Researcher: How does a nanobody grip a site where methionines, a proline and an isoleucine lie exposed among charged and polar side chains? The target is a DUF3343 domain-containing protein from Clostridium, and numbering runs sequentially along each chain.

Target sequence: MDKYYILVFNNTHEAMKAESVCKSEKIKPTMMPTPSYITKSCGISLKVDEIQFKNVKELINNEKFTIKSIYLKDKTSYCEVSI

Starting nanobody: EVQLVESGGGLVQAGDSLRLSCTASGRTSGIDFWAWFRQAPGKEREFVSVIRVADGTTDYADSVRGRFSISADSAKNTVYLQMNSLKPEDTAVYYCAVMVAVDDDGDEPPDYYRHWGQGTQVTVSS

The two are predicted to dock like this:
Amino acid sequence: MDKYYILVFNNTHEAMKAESVCKSEKIKPTMMPTPSYITKSCGISLKVDEIQFKNVKELINNEKFTIKSIYLKDKTSYCEVSI
Amino acid sequence: EVQLVESGGGLVQAGDSLRLSCTASGRTSGIDFWAWFRQAPGKEREFVSVIRVADGTTDYADSVRGRFSISADSAKNTVYLQMNSLKPEDTAVYYCAVMVAVDDDGDEPPDYYRHWGQGTQVTVSS
Repeated sequence: MDKYYILVFNNTHEAMKAESVCKSEKIKPTMMPTPSYITKSCGISLKVDEIQFKNVKELINNEKFTIKSIYLKDKTSYCEVSI
Repeated sequence: EVQLVESGGGLVQAGDSLRLSCTASGRTSGIDFWAWFRQAPGKEREFVSVIRVADGTTDYADSVRGRFSISADSAKNTVYLQMNSLKPEDTAVYYCAVMVAVDDDGDEPPDYYRHWGQGTQVTVSS
């Protein structure tokens, strides 16, 4: 497994809500400092593995929590992605 | 490891104020955020407020914004939660938390670890 997703938030309360919602759905995201290559963020991000991202995407699409942006980290590269 | 001790909880009337304190001891270097969470009976623990150590930026859950204020005294390793205009809905056990980045031995970004205090009860009667 070489890929994971980074959820980026506008503010810390949305980051905390996202973690809470994920945990209630049996999804275990990892809280992390927002990587320095991602600007204009609250400083807290969530790491979600590739397998769990399908479920996280459903939660976002159903407006269970709000995010600013999503990045895909693939080994040494990263890119912003759309859902 | 870091140890957190909360104080200041109690029984008050609706409309009253309380000030909670939380003091950290032990390994207190590397705290990036102080936070308050709360848990009412039969409910999930929920976010209340956070302060970023580096720049003092604060944030709040919508249910407490405008009524609660978080502040920190880094010289005393202490965070405070000033709770004004208390409502019965604010009744909960309040938990202090800190977020500390754990060193990463690989190319992976570090993870945050969240450490909790024992909690202090706040009860607001109508």

Modeller: It has to cover the greasy surface without stranding polar groups away from water. At the start, the binder's CDR3 lies along the target's M31, M32 and P33, while CDR2 and the framework meet the helix carrying T12, H13 and M16. All structures and all gains or losses of binding here are computed, not measured.

Researcher: The first round is F33Y/Y112F. Binder F33 touches the target's I44, and binder Y112 covers M31, M32 and P33, with a backbone hydrogen bond to M31. What happens?

Modeller: The pair is predicted to be beneficial and becomes the baseline. Y33 keeps I44 and adds a hydrogen bond to the target's C42 backbone. F112 keeps the tyrosine's contacts and also reaches I44. Either the added hydroxyl or the less polar ring could be responsible.

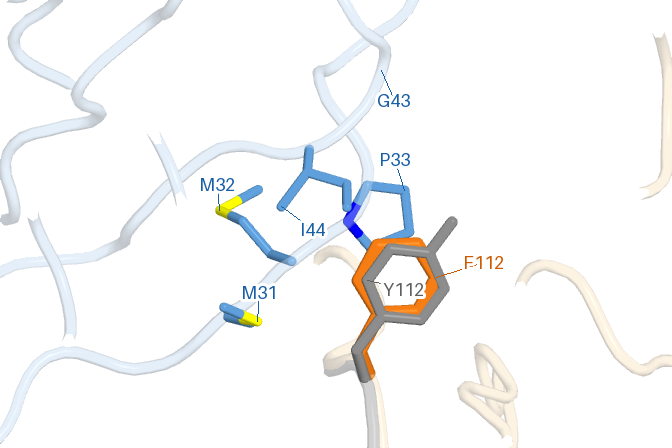
Y112F beside target M31, M32, P33 and I44, with the old side chain gray, the new one orange and target residues blue. In every panel, a dashed line is a polar contact in that particular model; the discussion ignores those that don't recur across predictions.

Researcher: What about R52K/D59E/E108D/F112I? In CDR2, R52 grazes the target's C42 and G43, and D59 hydrogen-bonds to T12 and H13. In CDR3, E108 brushes M1 and Y4, and F112 covers the hydrophobic patch.

Modeller: Predicted binding is much weaker. D108 gains a salt bridge to target K73, but K52 has no lasting contact, E59 loses the H13 side chain, and I112 misses I44. Hydrogen bonds from binder Y33 to C42 and binder R65 to H13 also go. The blame cannot be assigned to one mutation.

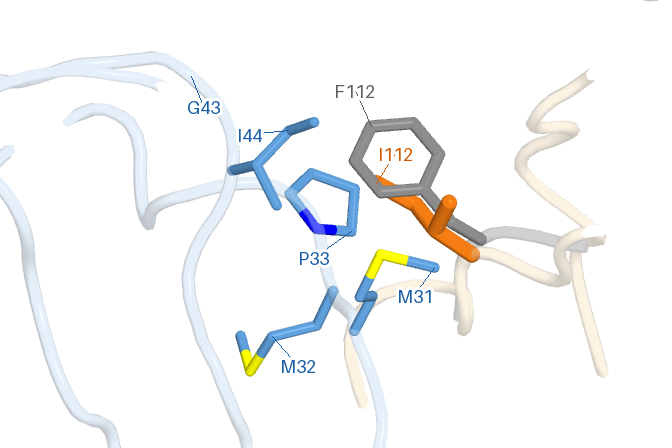
F112I with target M31, M32, P33 and I44.

Researcher: And F112L alone, replacing the ring that rests on the target's M31, M32, P33 and I44?

Modeller: It is predicted to diminish binding. Leucine touches the same residues and keeps the backbone hydrogen bond, so the contacts don't explain the loss. Perhaps a broad, flat ring covers this surface more closely.

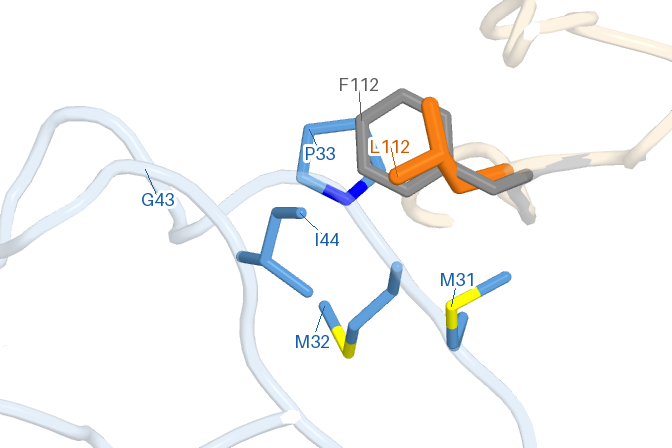
F112L with target M31, M32, P33 and I44.

Researcher: Next is Y33I in CDR1, where the tyrosine touches target I44 and bonds to the C42 backbone.

Modeller: That is predicted to destabilize the complex severely, and the binder can no longer be placed reliably. Both phenylalanine and tyrosine reach I44, so a short, branched side chain may lack the necessary reach or shape.

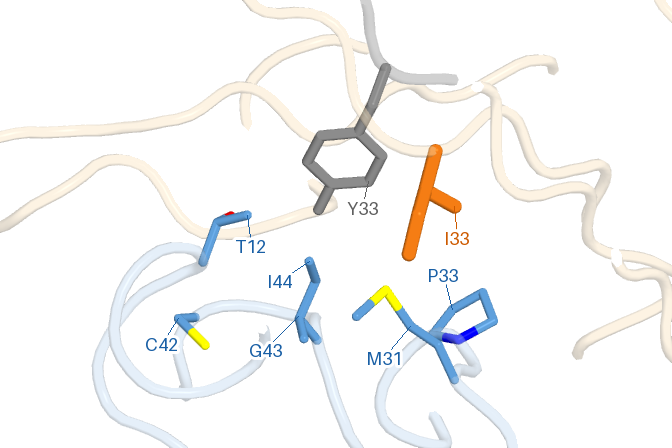
Y33I near target C42, G43 and I44.

Researcher: How does Y33F/R114Y fare? Y33 has those same contacts, and R114 in CDR3 forms a salt bridge with target E19, though it also lies near the positive K23.

Modeller: The pair is predicted to be strongly deleterious, with no trustworthy arrangement of the complex. Since the starting design docks with F33, suspicion falls on losing the arginine's charge, but R114Y is not isolated.

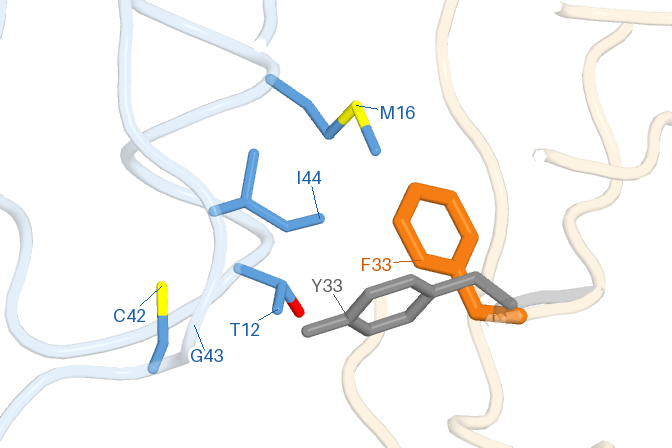
Y33F laid onto the baseline pose, near target C42, G43 and I44.

Researcher: Take P109E in CDR3. In the baseline, the proline only skims the target's Y4 and M32.

Modeller: Predicted binding is stronger, and E109 joins the baseline. It lies against M32 and P35 and forms a salt bridge with target K73. Glutamate probably suits this edge because its carbon stem meets nonpolar surface while its tip reaches a lysine. The gain comes despite losing Y33's bond to C42 and binder M99's contact with target M16.

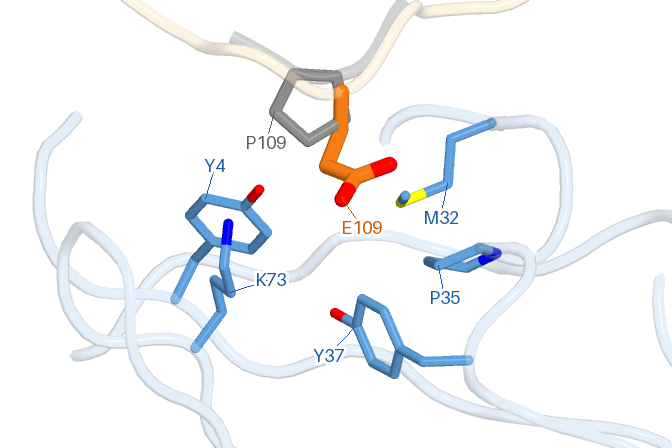
P109E among target Y4, M32, P35 and K73.

Researcher: What does D107N/D111Q do? Both CDR3 aspartates form salt bridges with target K47. D107 also touches and hydrogen-bonds to Y4, and D111 touches T30.

Modeller: The change is predicted to be neutral, so the baseline stays. Q111 keeps T30, N107 has no persistent partner, and both salt bridges vanish. Binder E109 leaves P35, while binder M99 and A101 gain M16 and P33. Either those contacts compensate, or the bridges contribute little.

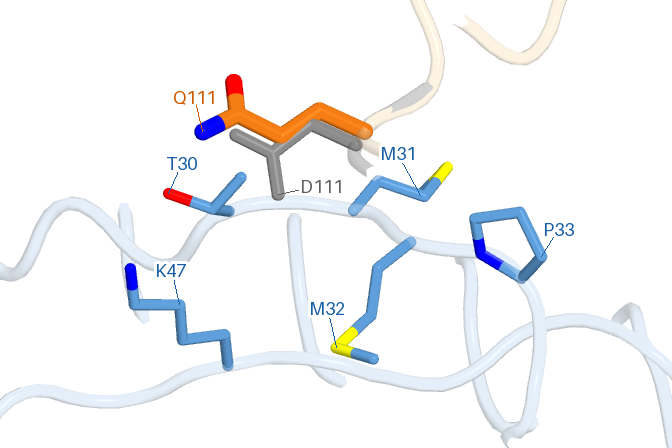
D111Q with target T30, M32 and K47.

Researcher: Consider E109Q/R114T. E109 meets the target's M32, P35 and K73, while R114 pairs with E19 and leans on M31.

Modeller: Together they are predicted to diminish binding sharply, leaving the binder's position uncertain. Both salt bridges become impossible. Earlier designs dock without a charge at 109, which points toward R114T, although that remains an inference.

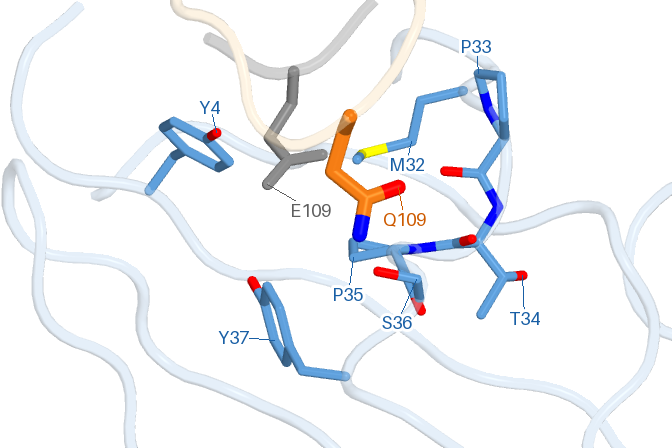
E109Q laid onto the baseline pose, near target Y4, M32 and P35.

Researcher: Now Y33H/P110F/D111M/R114E. On the target, Y33 touches I44, P110 touches P33, D111 meets T30 and K47, and R114 meets E19 and M31.

Modeller: This set is predicted to be highly deleterious, and no dependable pose emerges. Glutamate at 114 would face the like-charged E19, and replacing the proline could loosen CDR3, but these possibilities cannot be separated from the other changes.

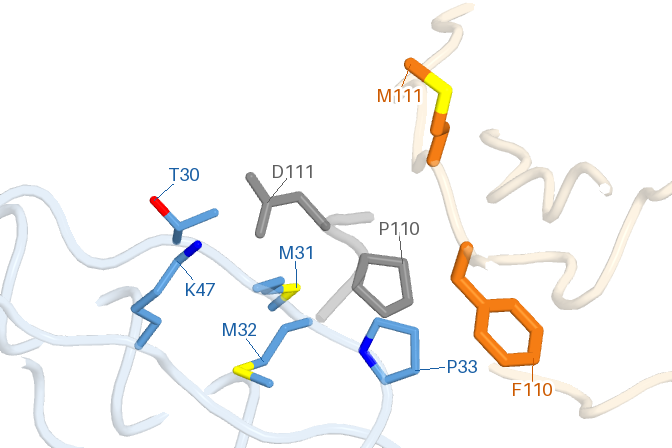
D111M and P110F laid onto the baseline pose, near target T30, P33 and K47.

Researcher: What about D107L by itself, at the aspartate that engages the target's Y4 and K47?

Modeller: Predicted binding is far weaker, without a credible docking position. Asparagine is tolerated here alongside D111Q, so lost charge seems an insufficient explanation. The loop may need a polar residue to keep its shape or stay solvated.

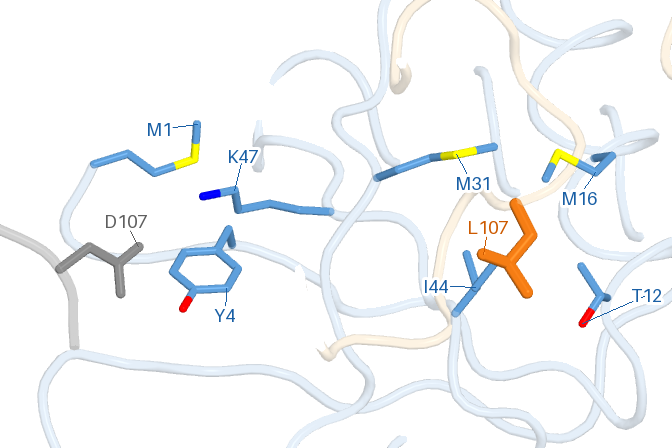
D107L laid onto the baseline pose, near target M1, Y4 and K47.

Researcher: And V50H/D107S? V50 in CDR2 sits against target T12, and D107 again starts beside Y4 and K47.

Modeller: They are predicted to destabilize the complex greatly, and its geometry is left unresolved. Histidine may crowd T12, or serine may be a poor substitute for an aspartate-shaped side chain. This round cannot distinguish the two.

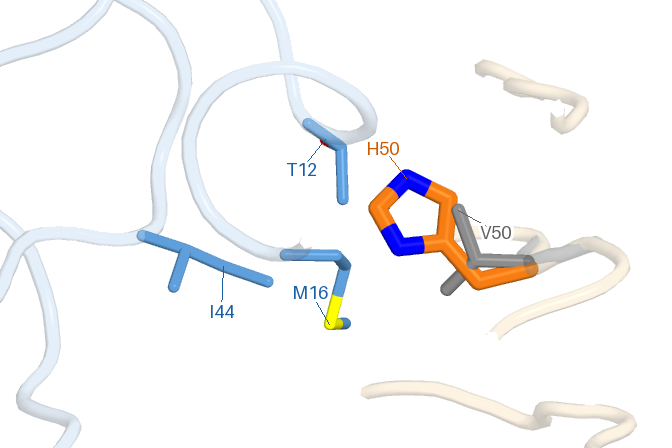
V50H laid onto the baseline pose, near target T12, M16 and I44.

Researcher: How about M99L in CDR3, where the methionine currently touches target I44?

Modeller: Predicted binding is essentially unchanged, and the baseline keeps methionine. Leucine contacts M31 instead, apparently trading one hydrophobic neighbour for another at little cost.

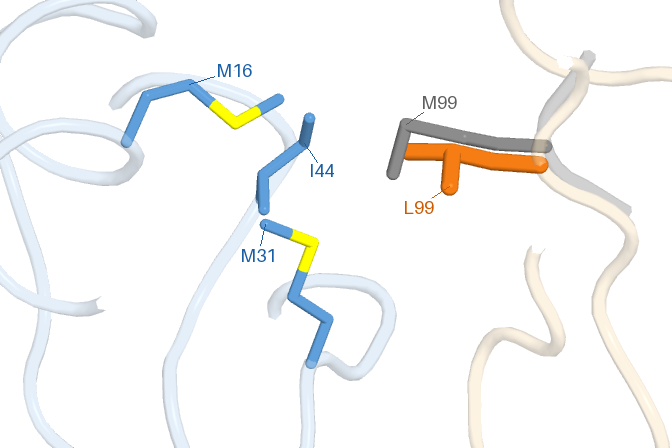
M99L with target M16, M31 and I44.

Researcher: Then comes A101W/E109Y, both in CDR3. A101 makes glancing contact with target P33, and E109 lies on M32 and P35, paired with K73.

Modeller: The pair is predicted to be strongly deleterious. W101 covers M31, M32 and P33, and Y109 touches M32 and P33, but the K73 bridge goes and the binder shifts. Binder R52, D59 and M99 gain contacts with C42, N11 and M16, while D59 and R65 lose hydrogen bonds to the H13 side chain. The added bulk plausibly pulls the binder out of register with the helix.

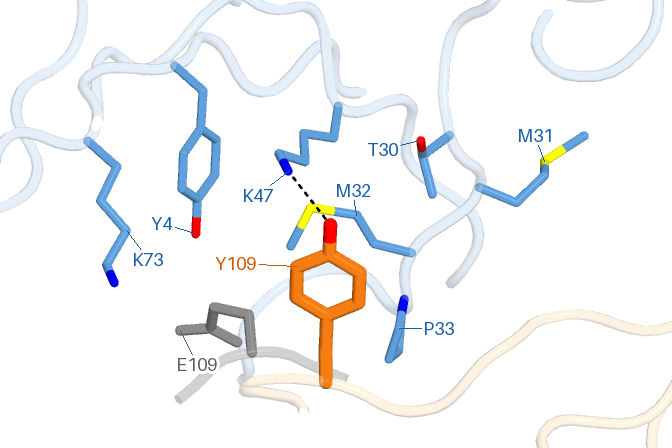
E109Y with target M32, P33 and K73.

Researcher: What follows from D59H? The binder's aspartate nestles against T12 and H13, hydrogen-bonding to their backbone and to the H13 side chain.

Modeller: It is predicted to diminish binding greatly. The nanobody adopts a different pose, with H59 against the target's M16, E19 and M31 and hydrogen-bonded to E19. Backbone NH groups at the start of a helix welcome a small carboxylate, and histidine probably cannot fill that role.

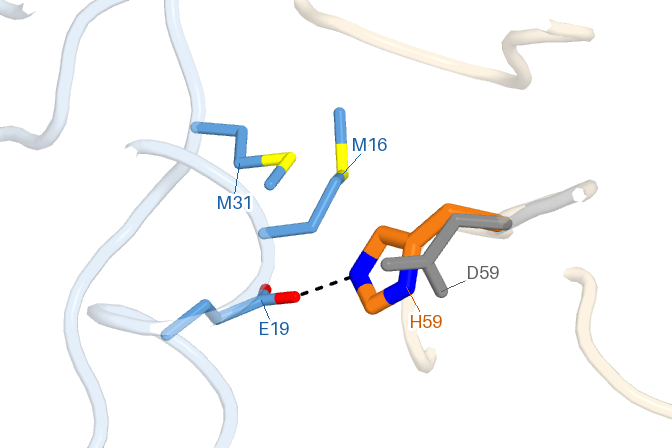
D59H with target M16, E19 and M31, the old binder laid onto the new pose.

Researcher: What of D59E/D111P? D59 holds the target's T12 and H13, and D111 meets T30 and K47.

Modeller: Predicted binding falls steeply, with no convincing pose. Glutamate may be too long for the helix site, and proline may distort the backbone beside binder F112. Both rounds containing D59E fare badly, but neither isolates it.

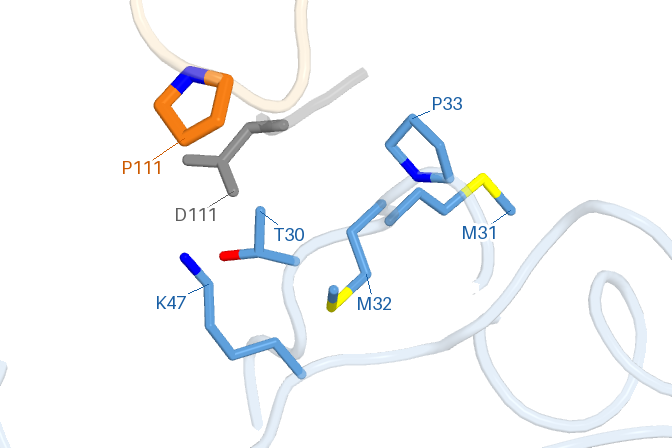
D111P laid onto the baseline pose, near target T30, M31 and K47.

Researcher: Take G30N/D107L/E108P/Y113L. D107 engages target Y4 and K47, whereas G30 in CDR1 and E108 and Y113 in CDR3 have no regular target partners.

Modeller: The combination is predicted to destabilize the complex severely, and the binder's placement is unreliable. D107L does as much alone, so this reveals little about the others, except that they do not rescue it.

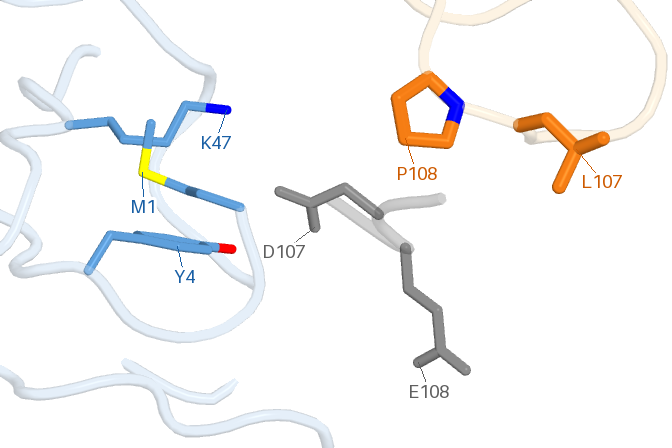
D107L and E108P laid onto the baseline pose, near target M1, Y4 and K47.

Researcher: And M99L/E108D/D111E/Y113K? M99 touches target I44, D111 meets T30 and K47, and E108 and Y113 make no sustained contact.

Modeller: This set is predicted to boost binding and becomes the baseline. L99 touches M31, D108 grazes Y4, E111 retains T30 and the K47 salt bridge, and K113 stays off the target. Binder E109 gains a hydrogen bond from its backbone to Y4. M99L alone is neutral, so the other mutations or their combination may settle the loop more favorably.

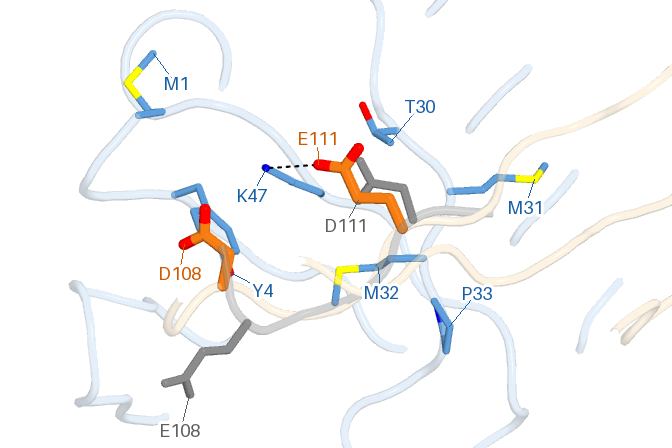
D111E and E108D with target Y4, T30 and K47.

Researcher: Which design comes out best overall?

Modeller: That one, carrying F33Y/M99L/E108D/P109E/D111E/Y112F/Y113K. Its predicted binding is far stronger than the starting design's, and its interface is modelled with confidence.

Final nanobody: EVQLVESGGGLVQAGDSLRLSCTASGRTSGIDYWAWFRQAPGKEREFVSVIRVADGTTDYADSVRGRFSISADSAKNTVYLQMNSLKPEDTAVYYCAVLVAVDDDGDDEPEFKRHWGQGTQVTVSS

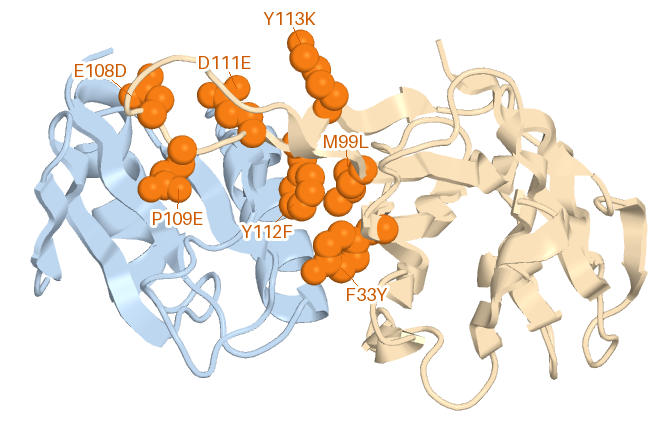
The final complex, with the target pale blue, the binder pale orange and side chains that differ from the start as orange spheres.

Researcher: So what does this target want from a binder?

Modeller: The predictions favor a fitted hydrophobic centre with polar anchors around it. On the target's M31, M32, P33 and I44, that means phenylalanine at binder position 112, an aromatic ring at 33, and leucine or methionine at 99, with P110 alongside. At the helix, they favor D59 against T12 and H13, accompanied by the binder's F47, V50 and R65.

At the rim, they favor glutamate at 109 beside M32, P35 and K73. Arginine at 114 facing E19 looks worth keeping, though it is never changed alone. E111 pairs with K47, but that charge appears negotiable. Position 107 seems to prefer aspartate or asparagine, even though D107 ends up against the target's K75 and T76.

They disfavor leucine at 107 or 112, isoleucine at 33, histidine at 59, and large aromatics at 101 and 109 together. Extra hydrophobic contact offers no predicted advantage when it comes with a loosened hold on the helix.